User: How can a nanobody grip a surface that mixes charged side chains, small hydrophobic patches and exposed backbone, spread over strands and loops? The target is a Bacteroidota sequence annotated as glutaminyl-tRNA synthetase, possibly just one domain.

Target: MKQLLLIFSLALAGTASAQQKVAPDSLRTVEAACGQCRFGLPGKGCDLAVRFGGKAYFVDGTSIDKHGDAHAADGFCKAVRQARVKGSVVDGRFKATHFEVLPAVKKS

Starting nanobody: EVQLVESGGGLVQPGRSLTLSCAASGFTSSPNFMGWYRQAPGKQRELVAAIYKEDIEYADSVKGRFTISRDNAKNSIYLQMNSLRPEDTALYYCAADDPSEGKLYWGQGTQVTVSS

This is the structural model for those sequences.
Amino acid sequence: MKQLLLIFSLALAGTASAQQKVAPDSLRTVEAACGQCRFGLPGKGCDLAVRFGGKAYFVDGTSIDKHGDAHAADGFCKAVRQARVKGSVVDGRFKATHFEVLPAVKKS
Amino acid sequence: EVQLVESGGGLVQPGRSLTLSCAASGFTSSPNFMGWYRQAPGKQRELVAAIYKEDIEYADSVKGRFTISRDNAKNSIYLQMNSLRPEDTALYYCAADDPSEGKLYWGQGTQVTVSS
């Protein structure tokens, strides 16, 4: 009795989705501010967030109070700042490994 | 007095090129950050390209088409814009910091219009 060897190649069709991940391992310049106050993120309070690519994310790895007085005129609750950051978006949050706030805008 | 002055904007057809210039004056220290931003009507201002110290960054929408460069002798930065598209139409701003003052400065902008 010959058993027919059906070699079905399990073609796991890797439909290669070209997924562009906005999670660079290099430094990038983003907007930074209170997510609830400035970026329309949900919740109460004033928690540090970044915005890039038209989307905003709450930040882990640092906190709003580590970057000066949040309630000052140029603070994160009152203004959107430019920041140099490194990290990745994980579960809808930006996991920062570097966070450097650029100088406040000089008012003319 | 610190000033940033953009020039080189204009009306061009799709597929053509422009070079923007940003002349900096009155800085006490050389900038650590120099960048180009753009804002179209009704949209948020977005970063186009930047130099931070020795690192260069581009927005995804312009990679491969735009090139930022810096001429320290002229205290200027440039944006070479190739293969222009109608969606590149915007007011283009230069920004730079003065590290000794701890302040970021903005120019007034130069208009780029890409239309048939």
């Amino acid at each position: 009795m010959k058993q027919l060897l059906l070699i079905f190649s399990l073609a796991l069709a890797g439909t290669a989705s070209a997924q562009q991940k906005v999670a660079p391992d290099s430094l990038r310049t983003v907007e930074a501010a209170c997510g609830q106050c400035r970026f329309g993120l949900p919740g109460k309070g004033c928690d540090l967030a970044v915005r890039f690519g038209g989307k905003a994310y709450f930040v882990d790895g640092t906190s709003i109070d580590k970057h000066g007085d949040a309630h000052a005129a140029d603070g994160f609750c009152k203004a959107v700042r430019q920041a140099r950051v490194k990290g990745s978006v994980v579960d809808g949050r930006f996991k920062a490994t570097h966070f450097e706030v650029l100088p406040a805008v000089k008012k003319s | 007095e610190v000033q940033l002055v953009e020039s080189g904007g204009g009306l061009v057809q799709p597929g053509r090129s422009l070079t923007l210039s940003c002349a900096a004056s009155g800085f006490t220290s050389s900038p650590n950050f120099m960048g180009w931003y753009r804002q179209a009507p009704g949209k948020q201002r977005e970063l186009v390209a930047a130099i931070y110290k020795e690192d260069i960054e581009y927005a995804d929408s312009v990679k491969g088409r735009f090139t930022i460069s810096r001429d320290n002798a002229k205290n200027s930065i440039y944006l070479q814009m190739n293969s222009l598209r109608p969606e590149d139409t915007a007011l283009y701003y230069c920004a730079a910091d003065d590290p000794s003052e701890g302040k970021l400065y903005w120019g007034q902008g130069t208009q780029v219009t890409v239309s048939s």

Reply: It has to cover nonpolar surface while finding partners for the polar groups it takes out of water. Structures and outcomes here all come from a model's predictions, with nothing measured in a lab. Numbering is sequential along each chain and follows no antibody scheme. Each candidate is compared with the baseline, the best design so far.

User: What does F33S/D97A do to the starting nanobody?

Reply: Computed binding goes down sharply. In the baseline, binder Phe33 in CDR1 rests against target Thr29 and Leu102, and binder Asp97 in CDR3 meets target Pro103. Smaller side chains plausibly leave gaps, but the candidate has no reliable pose, and the two effects cannot be separated.

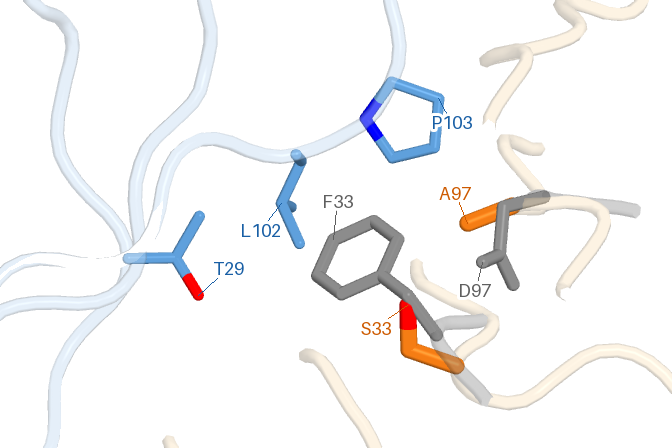
F33S/D97A overlaid on the baseline pose, with old side chains gray, new ones orange, and target Thr29, Leu102 and Pro103 blue. The close-ups each come from a single predicted structure, whose polar contacts are dashed; the text follows the consensus of the predictions, so the two can differ.

User: What about E57Y/Y105A?

Reply: It is predicted to bind far more weakly. Binder Glu57 in CDR2 lies against target Arg28 and Thr29, hydrogen-bonds to the Thr29 backbone and side chain, and forms a salt bridge with target Arg84. Tyrosine cannot supply that charge. Binder Tyr105 in CDR3 also gives up the ring beside target Lys106, so either replacement could be responsible.

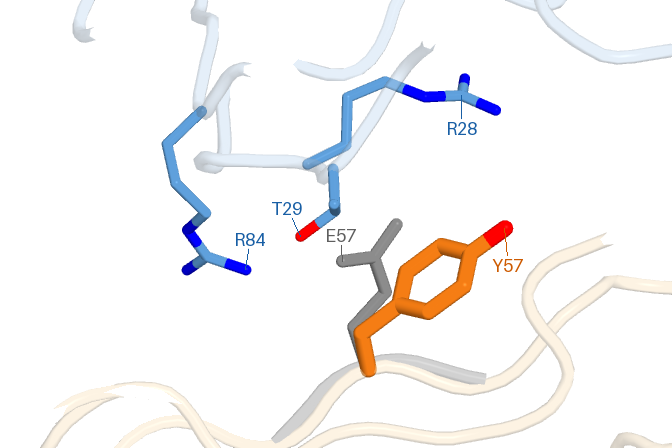
E57Y overlaid on the baseline pose, with target Arg28, Thr29 and Arg84.

User: And E57Q alone?

Reply: The nanobody is much less likely to bind, by the model. Glutamine keeps glutamate's length and can hydrogen-bond, but it is neutral. That suggests the charge facing target Arg84 matters.

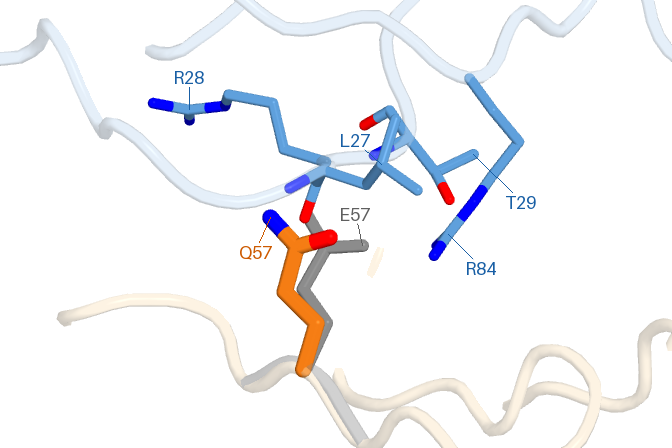
E57Q overlaid on the baseline pose, with target Arg28, Thr29 and Arg84.

User: How does E57D fare?

Reply: Computed binding falls steeply. Aspartate keeps the charge but is one carbon shorter. Together with the glutamine result, this implies that bridging target Thr29 and Arg84 takes both charge and reach.

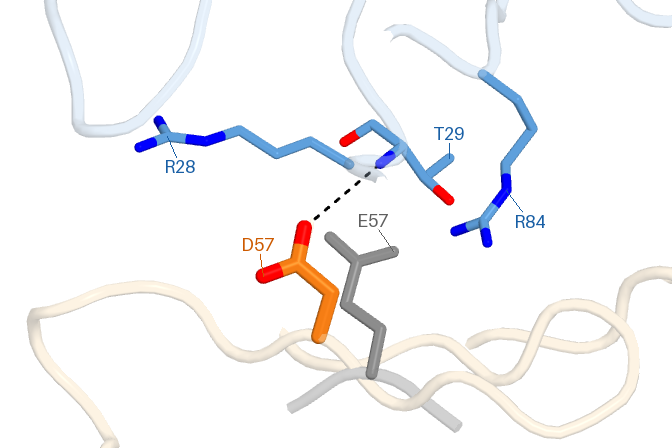
E57D with target Arg28, Thr29 and Arg84.

User: What happens with D55W/G102N?

Reply: This candidate is predicted to bind more tightly and becomes the baseline. Binder Asp55 in CDR2 only grazes target Leu27 and Arg84, whereas tryptophan spreads across target Lys21, Val22, Ala23, Pro24 and Leu27, a largely nonpolar patch suited to a broad ring. Binder Glu54 and Ile56 gain backbone hydrogen bonds with target Lys21, and Ile56 settles against target Gln20.

In CDR3, binder Gly102 hardly reaches target Pro103 and Ala104, while asparagine rests on that proline. The contacts change most around the tryptophan, but neither replacement is isolated.

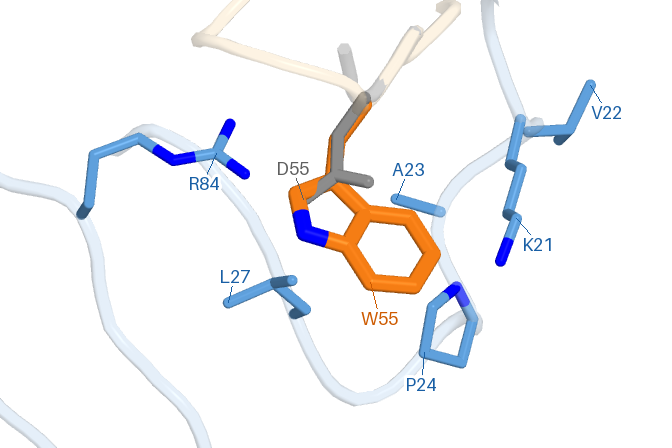
D55W, with the old binder overlaid on the new pose, beside target Lys21 to Pro24, Leu27 and Arg84.

User: From there, what does W55E/N102G do?

Reply: Computed binding goes down, so the baseline keeps Trp55 and Asn102. Glutamate makes a salt bridge with target Arg84, but the ring's packing disappears, along with the neighboring backbone bonds to target Lys21 and the contact with Gln20. Glycine again only brushes target Pro103 and Ala104. The added charge pair apparently cannot repay those losses.

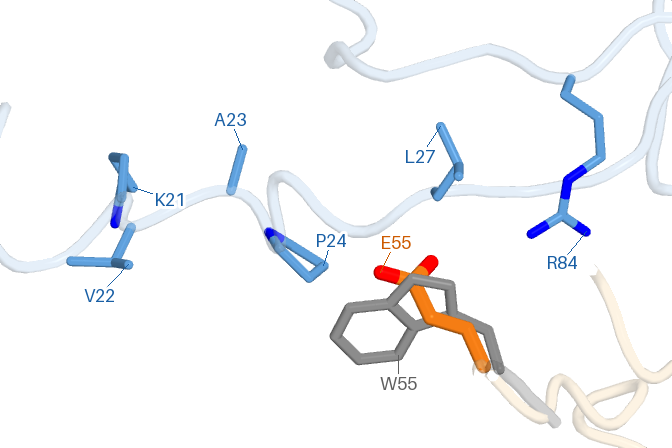
W55E with target Lys21 to Pro24, Leu27 and Arg84.

User: And F33Q/W55V?

Reply: By the model, binding is far less likely. Glutamine puts a polar amide where the binder's ring meets target Thr29 and Leu102, and valine is probably too small to span the patch from target Lys21 to Leu27. Without a dependable pose, both explanations remain inferences.

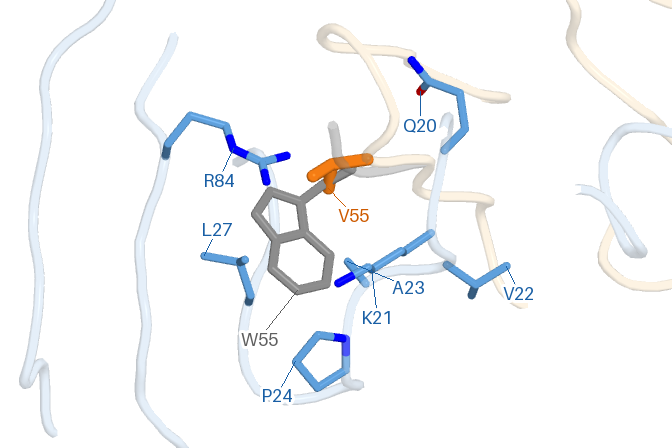
W55V overlaid on the baseline pose, with target Gln20 to Pro24 and Leu27.

User: What about E54H/I56L?

Reply: Computed binding drops a long way. In the baseline, binder Glu54 and Ile56 pair their backbones with target Lys21, and Ile56 also bonds to the target's Ala23 backbone and touches Gln20. The new residues have the same backbone groups, so those bonds alone do not explain the result. Isoleucine's branching near the backbone may favor the extended shape that such pairing needs.

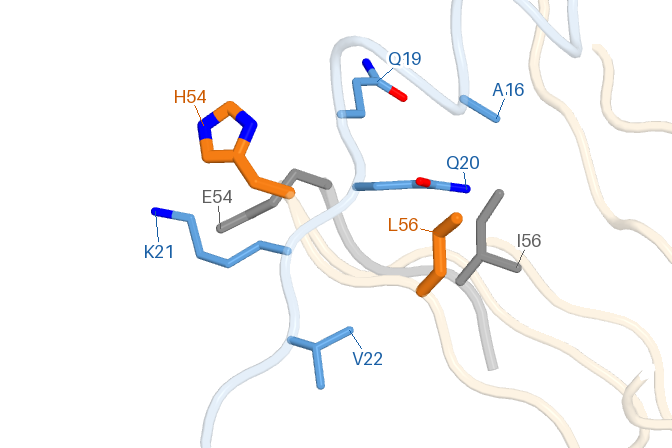
E54H/I56L with target Gln19, Gln20, Lys21 and Val22.

User: How does F33L compare?

Reply: It is predicted to bind much more weakly, and here binder position 33 is isolated. Leucine is still hydrophobic, so the fit against target Thr29 and Leu102 seems to depend on phenylalanine's size or flat face.

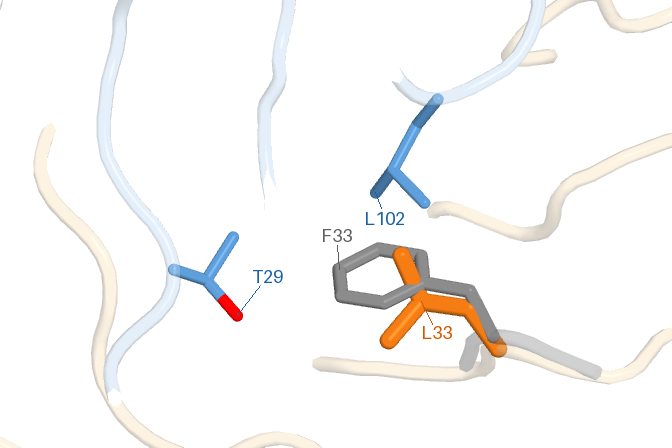
F33L overlaid on the baseline pose, with target Thr29 and Leu102.

User: What comes of Y52N/D97M?

Reply: Computed binding goes down heavily. Binder Tyr52 in CDR2 lies against target Arg84 and Leu102 and hydrogen-bonds to Glu100, and asparagine is probably too short to do both jobs. Methionine meanwhile puts a longer, uncharged chain where binder Asp97 meets target Pro103, which could also contribute.

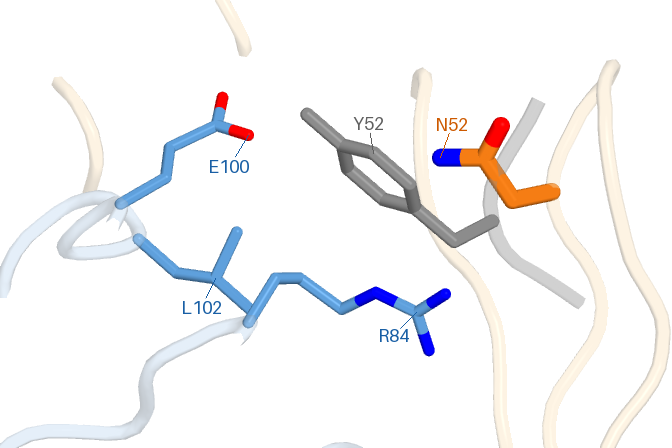
Y52N overlaid on the baseline pose, with target Arg84, Glu100 and Leu102.

User: And E57Q/L104Y?

Reply: The model makes this one much less likely to bind. Binder Leu104 in CDR3 touches target Val105 and pairs with the backbone of target Ala104 and Lys106. Since E57Q alone, removing the charge opposite target Arg84, is very costly in the starting design, this says little about the tyrosine.

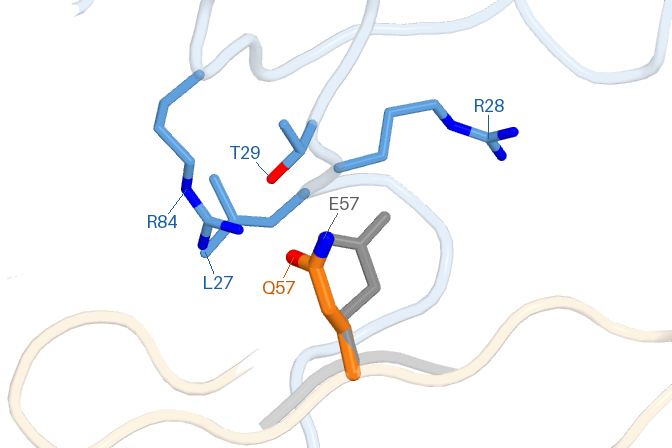
E57Q overlaid on the baseline pose, with target Leu27, Arg28, Thr29 and Arg84.

User: What does Y52N/N102L give?

Reply: Much weaker predicted binding. The binder again loses the ring and hydroxyl facing target Arg84 and Glu100, while leucine replaces the asparagine on target Pro103. The recurrence casts suspicion on Y52N, though it has a companion replacement both times.

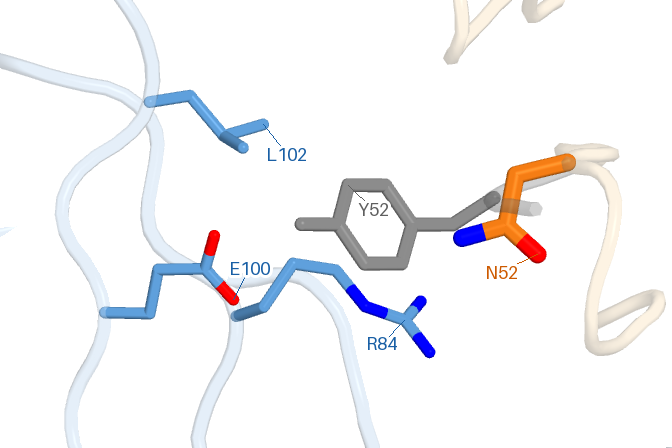
Y52N overlaid on the baseline pose, with target Arg84, Glu100 and Leu102.

User: How about E57M/N102V?

Reply: Computed binding is far lower. Methionine has length but lacks a carboxylate for target Thr29 and Arg84, which fits the other replacements of binder Glu57. Any effect of valine beside target Pro103 cannot be told apart.

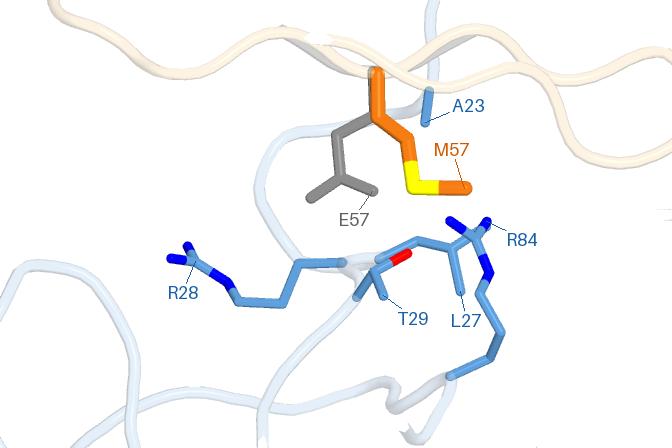
E57M overlaid on the baseline pose, with target Arg28, Thr29 and Arg84.

User: What happens with I51V/L104F?

Reply: Computed binding goes up, and both replacements enter the baseline. Binder Phe104 keeps leucine's backbone bonds and its contact with target Val105, and also reaches target Gln82 and Pro103. Binder residue 51 in CDR2 only skims target Gln20, as either isoleucine or valine. The ring's wider coverage is the likelier explanation, although the pair is not separated.

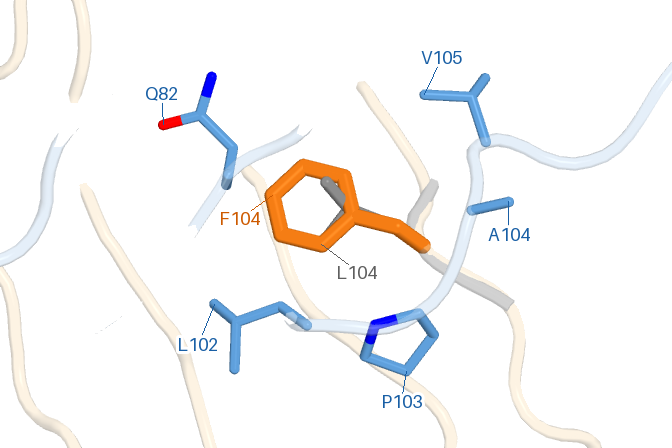
L104F with target Gln82 and Leu102 to Val105.

User: And Y52V/F104Y?

Reply: This candidate is predicted to bind far more weakly. Valine cannot reproduce binder Tyr52's hydrogen bond to target Glu100 and offers Arg84 less surface. At binder position 104, tyrosine adds a hydroxyl near target Gln82, Pro103 and Val105, which might be buried without a partner. Either could account for the drop.

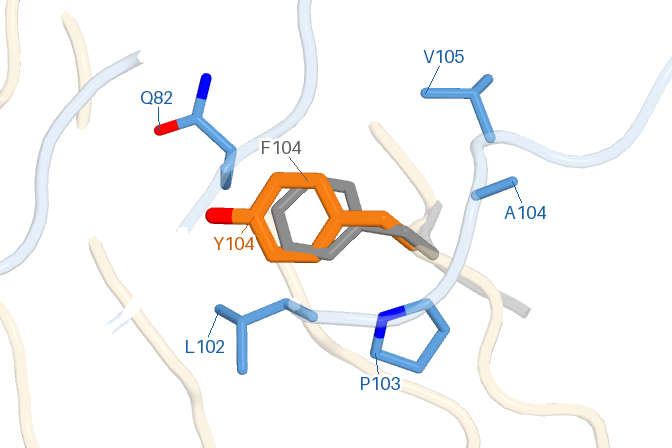
F104Y overlaid on the baseline pose, with target Gln82 and Leu102 to Val105.

User: What does V51T do?

Reply: Binding becomes much less likely, by the model. The contacts do not explain this, since binder Val51 scarcely meets target Gln20. Threonine is similar in shape but polar, so it may disturb the nanobody's own packing beneath CDR2.

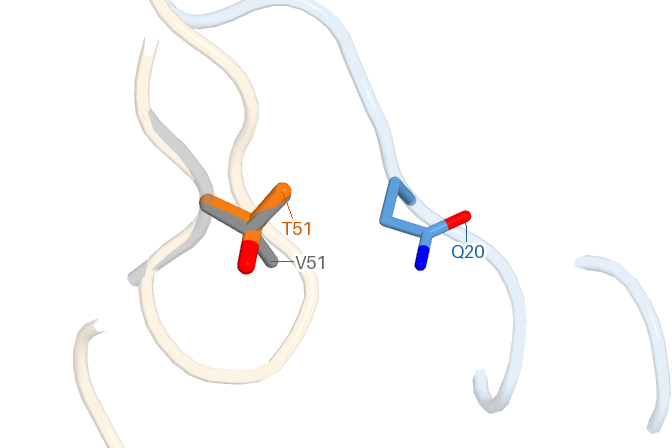
V51T overlaid on the baseline pose, with target Gln20.

User: And K103F?

Reply: It is predicted to bind more tightly and is carried forward. Binder residue 103 in CDR3 lies against target Lys106 both before and after, so no new partner explains the gain. Plausibly, phenylalanine removes repulsion between the lysines and gives the target lysine's carbon chain a flat surface to rest on.

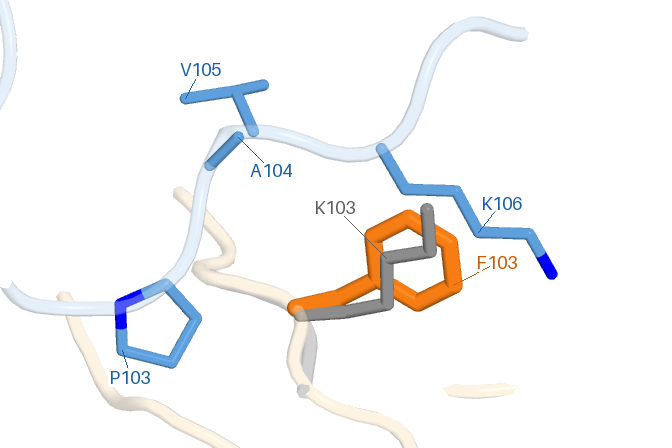
K103F with target Pro103, Ala104, Val105 and Lys106.

User: Taken together, what does this target want from a binder?

Reply: The best design overall carries I51V/D55W/G102N/K103F/L104F and is predicted to bind far more tightly than the start.

Its sequence: EVQLVESGGGLVQPGRSLTLSCAASGFTSSPNFMGWYRQAPGKQRELVAAVYKEWIEYADSVKGRFTISRDNAKNSIYLQMNSLRPEDTALYYCAADDPSENFFYWGQGTQVTVSS

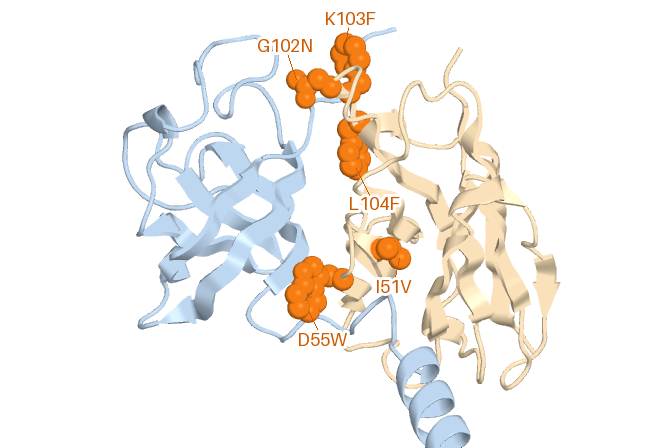
The whole final complex, with the target pale blue, the binder pale orange and side chains that differ from the start as orange spheres.

In the binder's CDR2, the predictions favor glutamate at 57, with the charge and reach for target Thr29 and Arg84. They also favor Tyr52 facing target Arg84 and Glu100, and a broad ring at 55 over target Lys21 to Pro24 and Leu27, flanked by backbone pairing from binder Glu54 and Ile56. In CDR1, they favor Phe33 against target Thr29 and Leu102.

In CDR3, they favor phenylalanines at 103 and 104 along the target loop from Pro103 to Lys106, which binder Asp97, Asn102 and Tyr105 also touch. The modelled framework adds binder Tyr37 on target Gln82, binder Trp106 on target Val105, and a salt bridge from binder Lys63 to target Asp25, though no candidate tests these.

The predictions argue most clearly against shortening or neutralizing binder Glu57, trading Phe33 for leucine, or putting polar threonine at 51. Shrinking binder Tyr52 or Trp55 also looks unfavorable, but that evidence comes only from paired replacements.